# Substitutions in a minibinder against a DUF1330 protein

The target was the DUF1330 domain-containing protein from Hyphobacterium sp.

Target sequence: MINRNSIFGAILPVALMGACADAQTNHEAGAGHDHPHYLVAAISVSDFDIYMSDYASIAIPTILEAGGEILVASRTGVSLEQAARTNWTVVVRFPSEAAANQWYHSSAYQAVIPVRQSVTDQAATALIFAPHFQPPTAE

Starting binder: NKKEKKKKIKEELKELRESFLRHYELKVKHIQQLLDELKKKADSGDEEEKKKLRQELLDAIELFLQFMKFYFKKFKKLLKEYKKAQ

Co-folded model of the target and the binder:
Amino acid sequence: MINRNSIFGAILPVALMGACADAQTNHEAGAGHDHPHYLVAAISVSDFDIYMSDYASIAIPTILEAGGEILVASRTGVSLEQAARTNWTVVVRFPSEAAANQWYHSSAYQAVIPVRQSVTDQAATALIFAPHFQPPTAE
Amino acid sequence: NKKEKKKKIKEELKELRESFLRHYELKVKHIQQLLDELKKKADSGDEEEKKKLRQELLDAIELFLQFMKFYFKKFKKLLKEYKKAQ
Repeated sequence: MINRNSIFGAILPVALMGACADAQTNHEAGAGHDHPHYLVAAISVSDFDIYMSDYASIAIPTILEAGGEILVASRTGVSLEQAARTNWTVVVRFPSEAAANQWYHSSAYQAVIPVRQSVTDQAATALIFAPHFQPPTAE
Repeated sequence: NKKEKKKKIKEELKELRESFLRHYELKVKHIQQLLDELKKKADSGDEEEKKKLRQELLDAIELFLQFMKFYFKKFKKLLKEYKKAQ
């Protein structure tokens, strides 16, 4: 049987090689003039199969359409100080506060909130918007 | 006009490609880190930790496939629109 690690090597590069060649000439380090804005979420999921199939499959495209970048999505986060009641950790970076708010209040995202709430414990769940840390300049 | 629309589609393709490469890099790096962690813990007796890492790897692969599906759909749509604007 084929080694599972060699399957990763075969799947990822072939379809993207031509596209990546052109993209290398256009790759730029971040150049945003707006301050990034973050969704930070600690979620208590009661049914991951429904959460992933019925909520996340719809929510992820809405996040990406809004310019969001999913930095963390994990069920293996570690509680450092108190017993965790959450089992799903999400961090999304949006290009601006406006983009984050427009995403959250979009009709597309609002439509799937009831599905998320049906399989999460709201008393143990936090979804928080926070600004990018900008240290004060020495002036 | 067709020339202006074609230019707009080229700009959208450039931005989509840049967004794709950032997400691709992050997701591949995350999967590589999980594989490295599994290698480090291969001989450990902590079967619960290894089980959690394997589950996180499966989740990361599933999320990566969802991302690829989104970007391929968007690329295909924009390339079709570009072709029509010629």

Every structure and outcome here was computed, and none was measured.

## Around the binder's His23

The first design, F64Q+M68G, replaced two hydrophobic residues in the binder's second helix, neither in steady contact with the target. Predicted binding was essentially unchanged, so the starting binder remained the incumbent, the best design so far. The new residues found no steady partners either. The pose shifted, parting binder Phe20 from target Leu16 and binder His23 from target Leu64, which suggested that those contacts were dispensable.

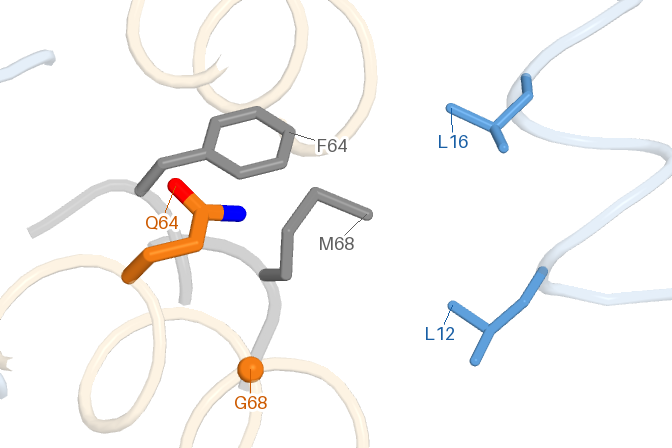
F64Q+M68G near target Leu12 and Leu16, with old side chains gray, new ones orange and target residues blue. Throughout, dashed lines are the polar contacts of just the one model drawn; the discussion ignores those that don't recur across predictions.

H23Q+Y24K+V28S altered the first helix. Of the three old residues, only His23 had steady contacts, resting against target Leu64 and Glu69 and hydrogen-bonding to the Gly68 backbone. The calculation strongly disfavored this design and could not place it reliably. Losing the histidine ring may have mattered, as may making positions 24 and 28 more polar.

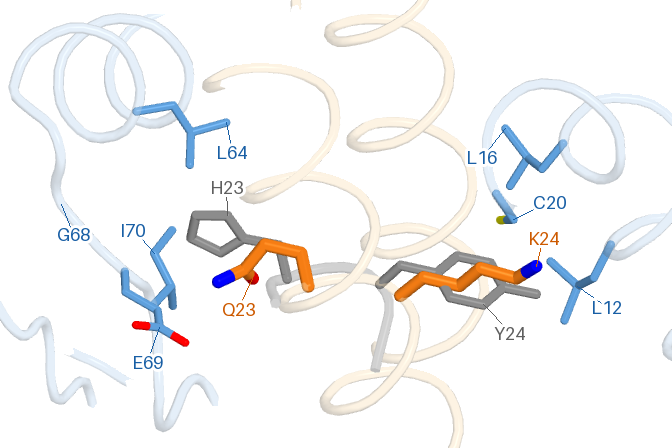
H23Q+Y24K laid onto the incumbent's pose, near target Leu16, Leu64, Gly68 and Glu69.

H23T+F64V replaced the same histidine along with the binder's unengaged Phe64. Predicted binding was reduced, and the pose became uncertain. Since position 64 had already tolerated glutamine, suspicion fell on Thr23, perhaps too short to reach the target backbone.

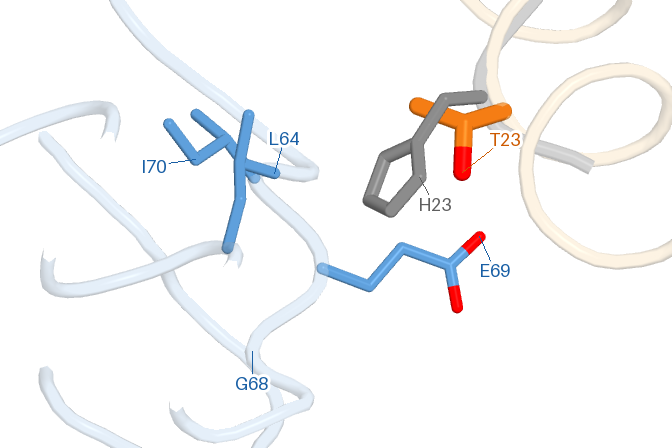
H23T laid onto the incumbent's pose, beside target Leu64, Gly68, Glu69 and Ile70.

## Along the target's strands

K52H+E56Q+L63I ran along the second helix. Binder Lys52 had grazed target Thr76, Glu56 had hydrogen-bonded to target Ser74 and Thr76, and Leu63 had leaned on target Ile60. Predicted binding improved, and this design became the incumbent.

In a shifted pose, His52 lay against target Arg75, Gln56 hydrogen-bonded to target Ser74 and the Arg75 backbone, and Ile63 reached target Trp88 as well as Ile60. Binder Asp59 and Glu62 gained contacts with target Trp88 and Met52, respectively. Isoleucine branches closer to the backbone than leucine and may have fitted this hydrophobic patch better, but no substitution could take sole credit.

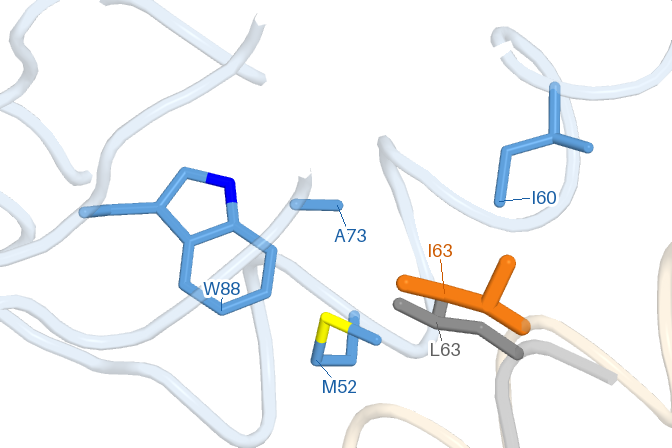
L63I among target Met52, Ile60, Ala73 and Trp88.

Next came L26F+Q55K+Y71R. Leu26 had touched target Glu69, Gln55 had hydrogen-bonded to target Arg75, and Tyr71 had brushed target Leu64. Predicted binding was sharply reduced, with no dependable pose. Lysine beside an arginine, a charge near a leucine and added bulk at position 26 were all plausible causes.

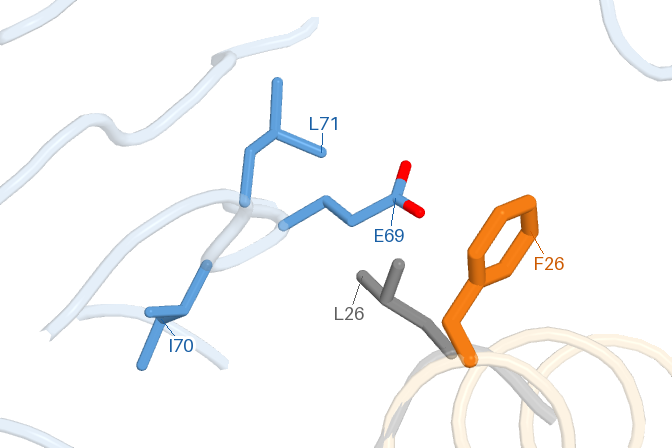
L26F laid onto the incumbent's pose, near target Glu69, Ile70 and Leu71.

E18R+Q56S+D59A changed three polar residues. Binder Glu18 had sat near the like charge of target Glu28, Gln56 had bonded to the target strand, and Asp59 had formed a salt bridge with target Arg75 while touching Trp88. The calculation disfavored the design. Arg18 found no steady partner, Ser56 only skimmed the strand, and Ala59 kept just the tryptophan contact. Binder Lys27 also lost its hydrogen bond to the target's Ile70 backbone. These losses probably outweighed any relief of repulsion.

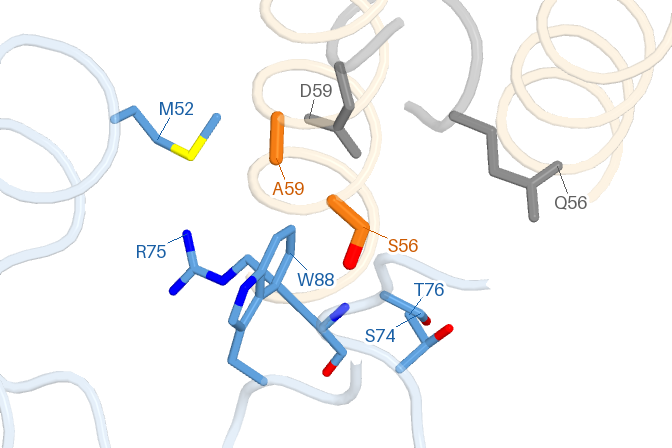
Q56S+D59A beside target Ser74, Arg75, Thr76 and Trp88.

E18Y+I63M again removed the charge near target Glu28, and replaced the isoleucine lying against target Ile60 and Trp88. A large reduction in predicted binding followed, and the binder could not be placed with confidence. Long, flexible methionine may have suited the patch poorly, although Tyr18 could also have been responsible.

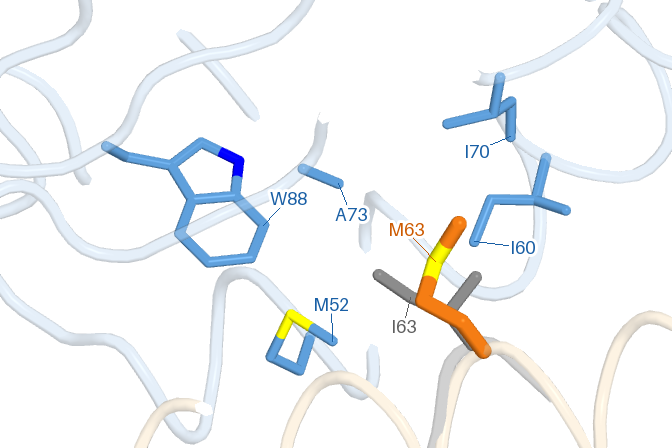
I63M laid onto the incumbent's pose, among target Met52, Ile60, Ala73 and Trp88.

## From the target's Arg75 to its Pro61

In Q56K+F70N, the old glutamine had hydrogen-bonded to target Ser74 and Arg75, and the phenylalanine had covered target Pro61, Leu64 and Glu65. The design was heavily disfavored by the calculation. No trustworthy pose emerged, but lysine might have repelled target Arg75, and small, polar asparagine was probably a poor replacement for a ring on a largely nonpolar surface.

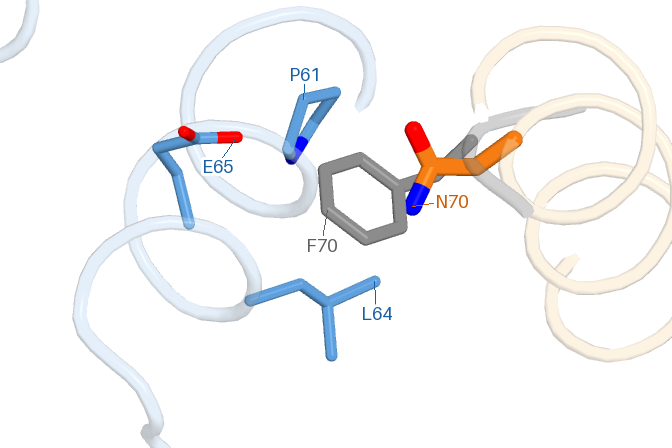
F70N laid onto the incumbent's pose, against target Pro61, Leu64 and Glu65.

H52S+D59Q+Y71I replaced two partners of target Arg75, along with the tyrosine that grazed target Leu64. Predicted binding was greatly reduced and the placement unreliable. Neutral glutamine could not preserve the aspartate's salt bridge, a possible cause shared with the Ala59 design, though neither isolated that position.

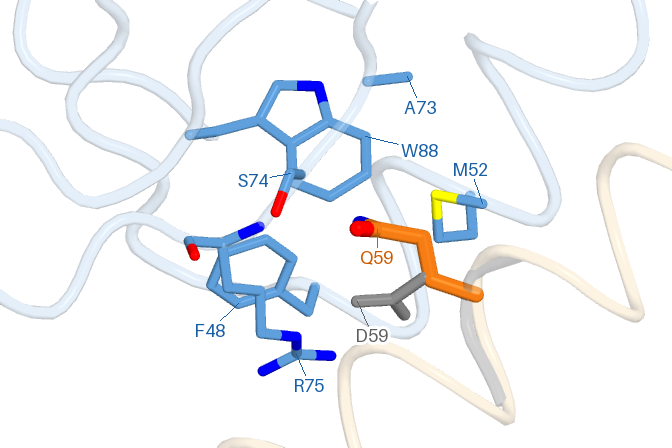
D59Q laid onto the incumbent's pose, near target Met52, Arg75 and Trp88.

H23Q+D59T+F70A spanned both helices. His23 had touched target Glu69, Asp59 had paired with target Arg75, and Phe70 had lain across target Pro61, Leu64 and Glu65. The calculation strongly disfavored the combination and gave no convincing pose. Two rings and a charge had gone at once, so their contributions could not be separated.

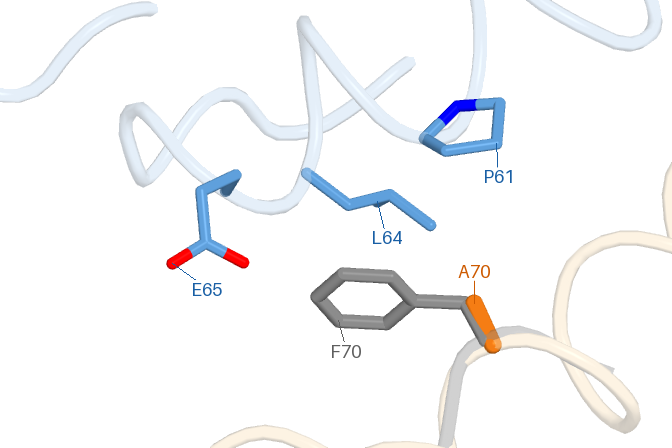
F70A laid onto the incumbent's pose, facing target Pro61, Leu64 and Glu65.

## Around the target's Ile60

I63A, made alone, trimmed the side chain that met target Ile60 and Trp88. Predicted binding fell steeply, leaving no reliable pose. Here the loss belonged to one position: a methyl group was probably too small to fill the space between those hydrophobic residues.

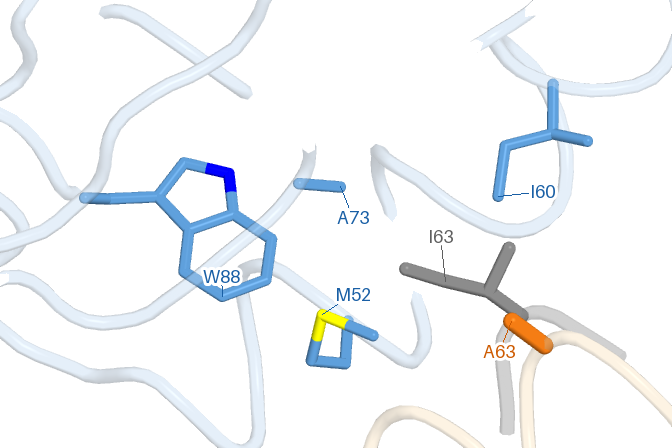
I63A laid onto the incumbent's pose, among target Met52, Ile60, Ala73 and Trp88.

One helical turn along, Q66I replaced a glutamine that had rested on target Ser57 and Ile60. The calculation favored it, making it the incumbent. Ile66 kept both contacts and added target Ala56 and Pro61, although the shifted pose separated binder His52 from target Arg75 and binder Phe70 from target Glu65. A hydrocarbon side chain likely suited this mostly nonpolar stretch better than an amide, which is costly to bury without hydrogen bonds.

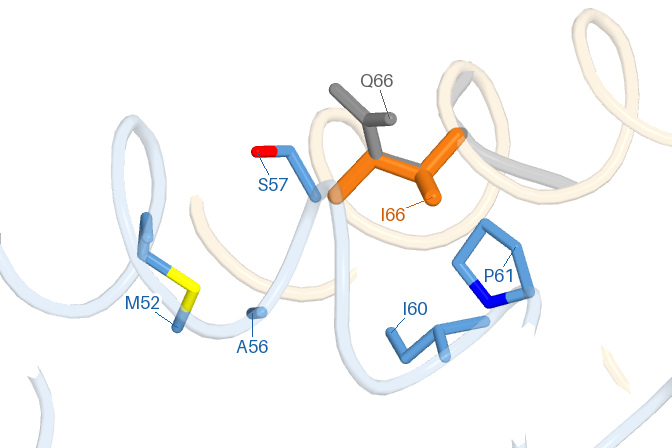
Q66I near target Ala56, Ser57, Ile60 and Pro61, with the old binder laid onto the new pose.

## Along the binder's second helix

Q56E+L79E introduced acids at two lightly engaged positions: Gln56 by now only grazed target Arg75, and Leu79 just reached target Leu16. Predicted binding stayed about level, and the incumbent stood. Glu56 settled against the arginine, while Glu79 had no steady contact. Neither old contact appeared to have contributed much.

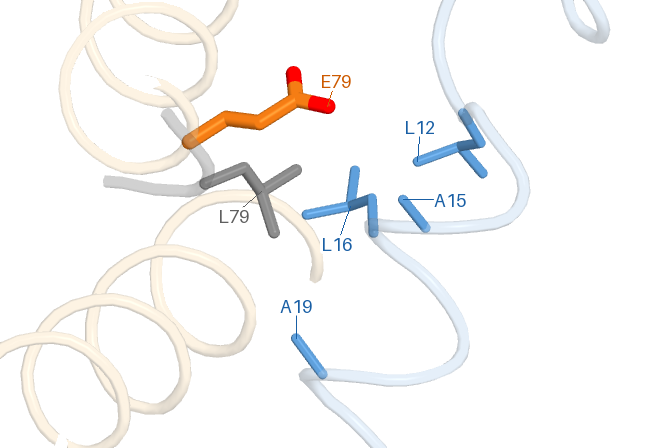
L79E near target Leu12, Ala15, Leu16 and Ala19.

Q56E alone changed the same glutamine at the edge of target Arg75. It left predicted binding essentially unchanged and was not kept. Glu56 again touched the arginine without a salt bridge, suggesting little preference between acid and amide here.

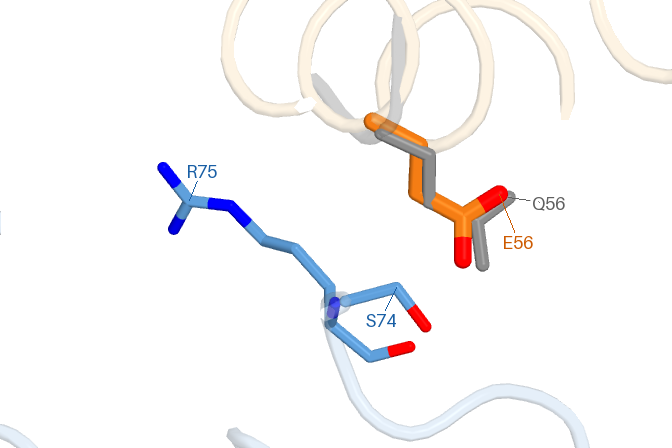
Q56E beside target Ser74 and Arg75, with the old binder laid onto the new pose.

F67L+L79V shrank two hydrophobic residues. Phe67 had contacted target Ile60, Leu64 and Ile70, whereas Leu79 had brushed target Leu16. Predicted binding improved, and both substitutions entered the incumbent. Leu67 retained only target Leu64, and Val79 had no steady partner. As the pose moved, however, binder His23, Gln56 and Phe70 gained packing against target Ile70, Arg75 and Glu65, respectively. Less bulk at position 67 may have let the helices seat better, but neither substitution was tested alone.

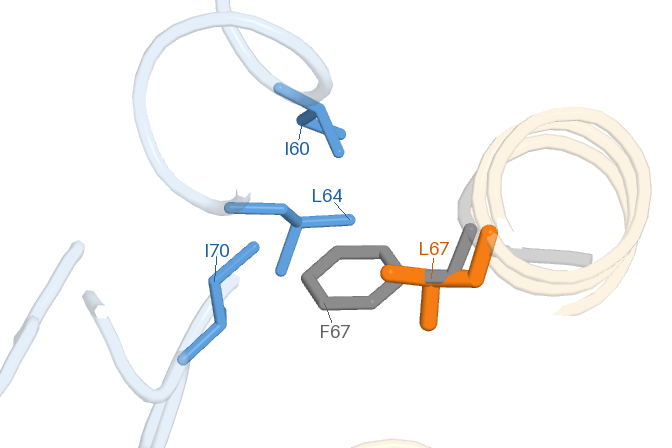
F67L beside target Ile60, Leu64 and Ile70.

I61F put a ring in place of a side chain that had touched target Ile2. The calculation showed no clear preference, so the incumbent stayed. Phe61 made no steady contact, implying that the tip of the target chain offered little.

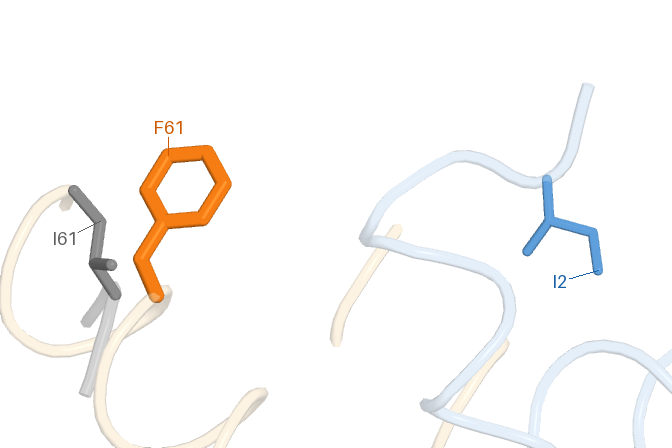
I61F near target Ile2.

In E62Q+I63V, both old residues had touched target Met52, and Ile63 had also met target Ile60, Ala73 and Trp88. Predicted binding was about the same, and the incumbent was retained. Gln62 kept its contact, while Val63 held only the tryptophan. The contacts did not explain this tolerance, though valine preserved the branched shape that alanine lacked.

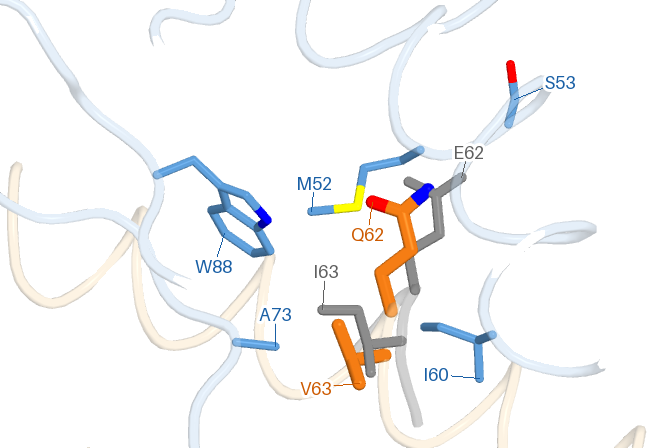
E62Q+I63V among target Met52, Ile60, Ala73 and Trp88.

## The whole interface

The best design carried K52H+E56Q+L63I+Q66I+F67L+L79V. Its predicted binding was greatly improved over the start, and its interface was modelled with confidence.

Final binder: NKKEKKKKIKEELKELRESFLRHYELKVKHIQQLLDELKKKADSGDEEEKKHLRQQLLDAIEIFLILMKFYFKKFKKLVKEYKKAQ

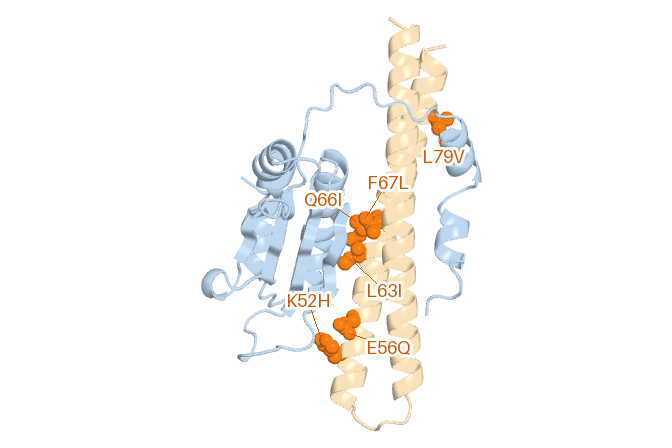
The final complex, with the target pale blue, the binder pale orange and side chains that differ from the start as orange spheres.

The predictions favored a hydrophobic stripe along the binder's second helix. The clearest evidence was for isoleucine over glutamine at position 66, facing target Ser57 and Ile60, and for a branched aliphatic residue at 63, near target Trp88. Valine was tolerated there, while alanine and a design containing methionine were strongly disfavored. Combined substitutions pointed less firmly to leucine at 67 and phenylalanine at 70, both against target Leu64.

Beside that stripe, the calculation favored keeping binder Asp59 for its salt bridge with target Arg75, and binder His23 against target Glu69 and the nearby backbone. Position 56 accepted glutamine or glutamate, and positions 61, 62, 64 and 79 tolerated some change. The predictions argued against replacing binder His23, Asp59 or Phe70, or placing lysine at 55 or 56 beside target Arg75, although each of these warnings came from designs with several substitutions.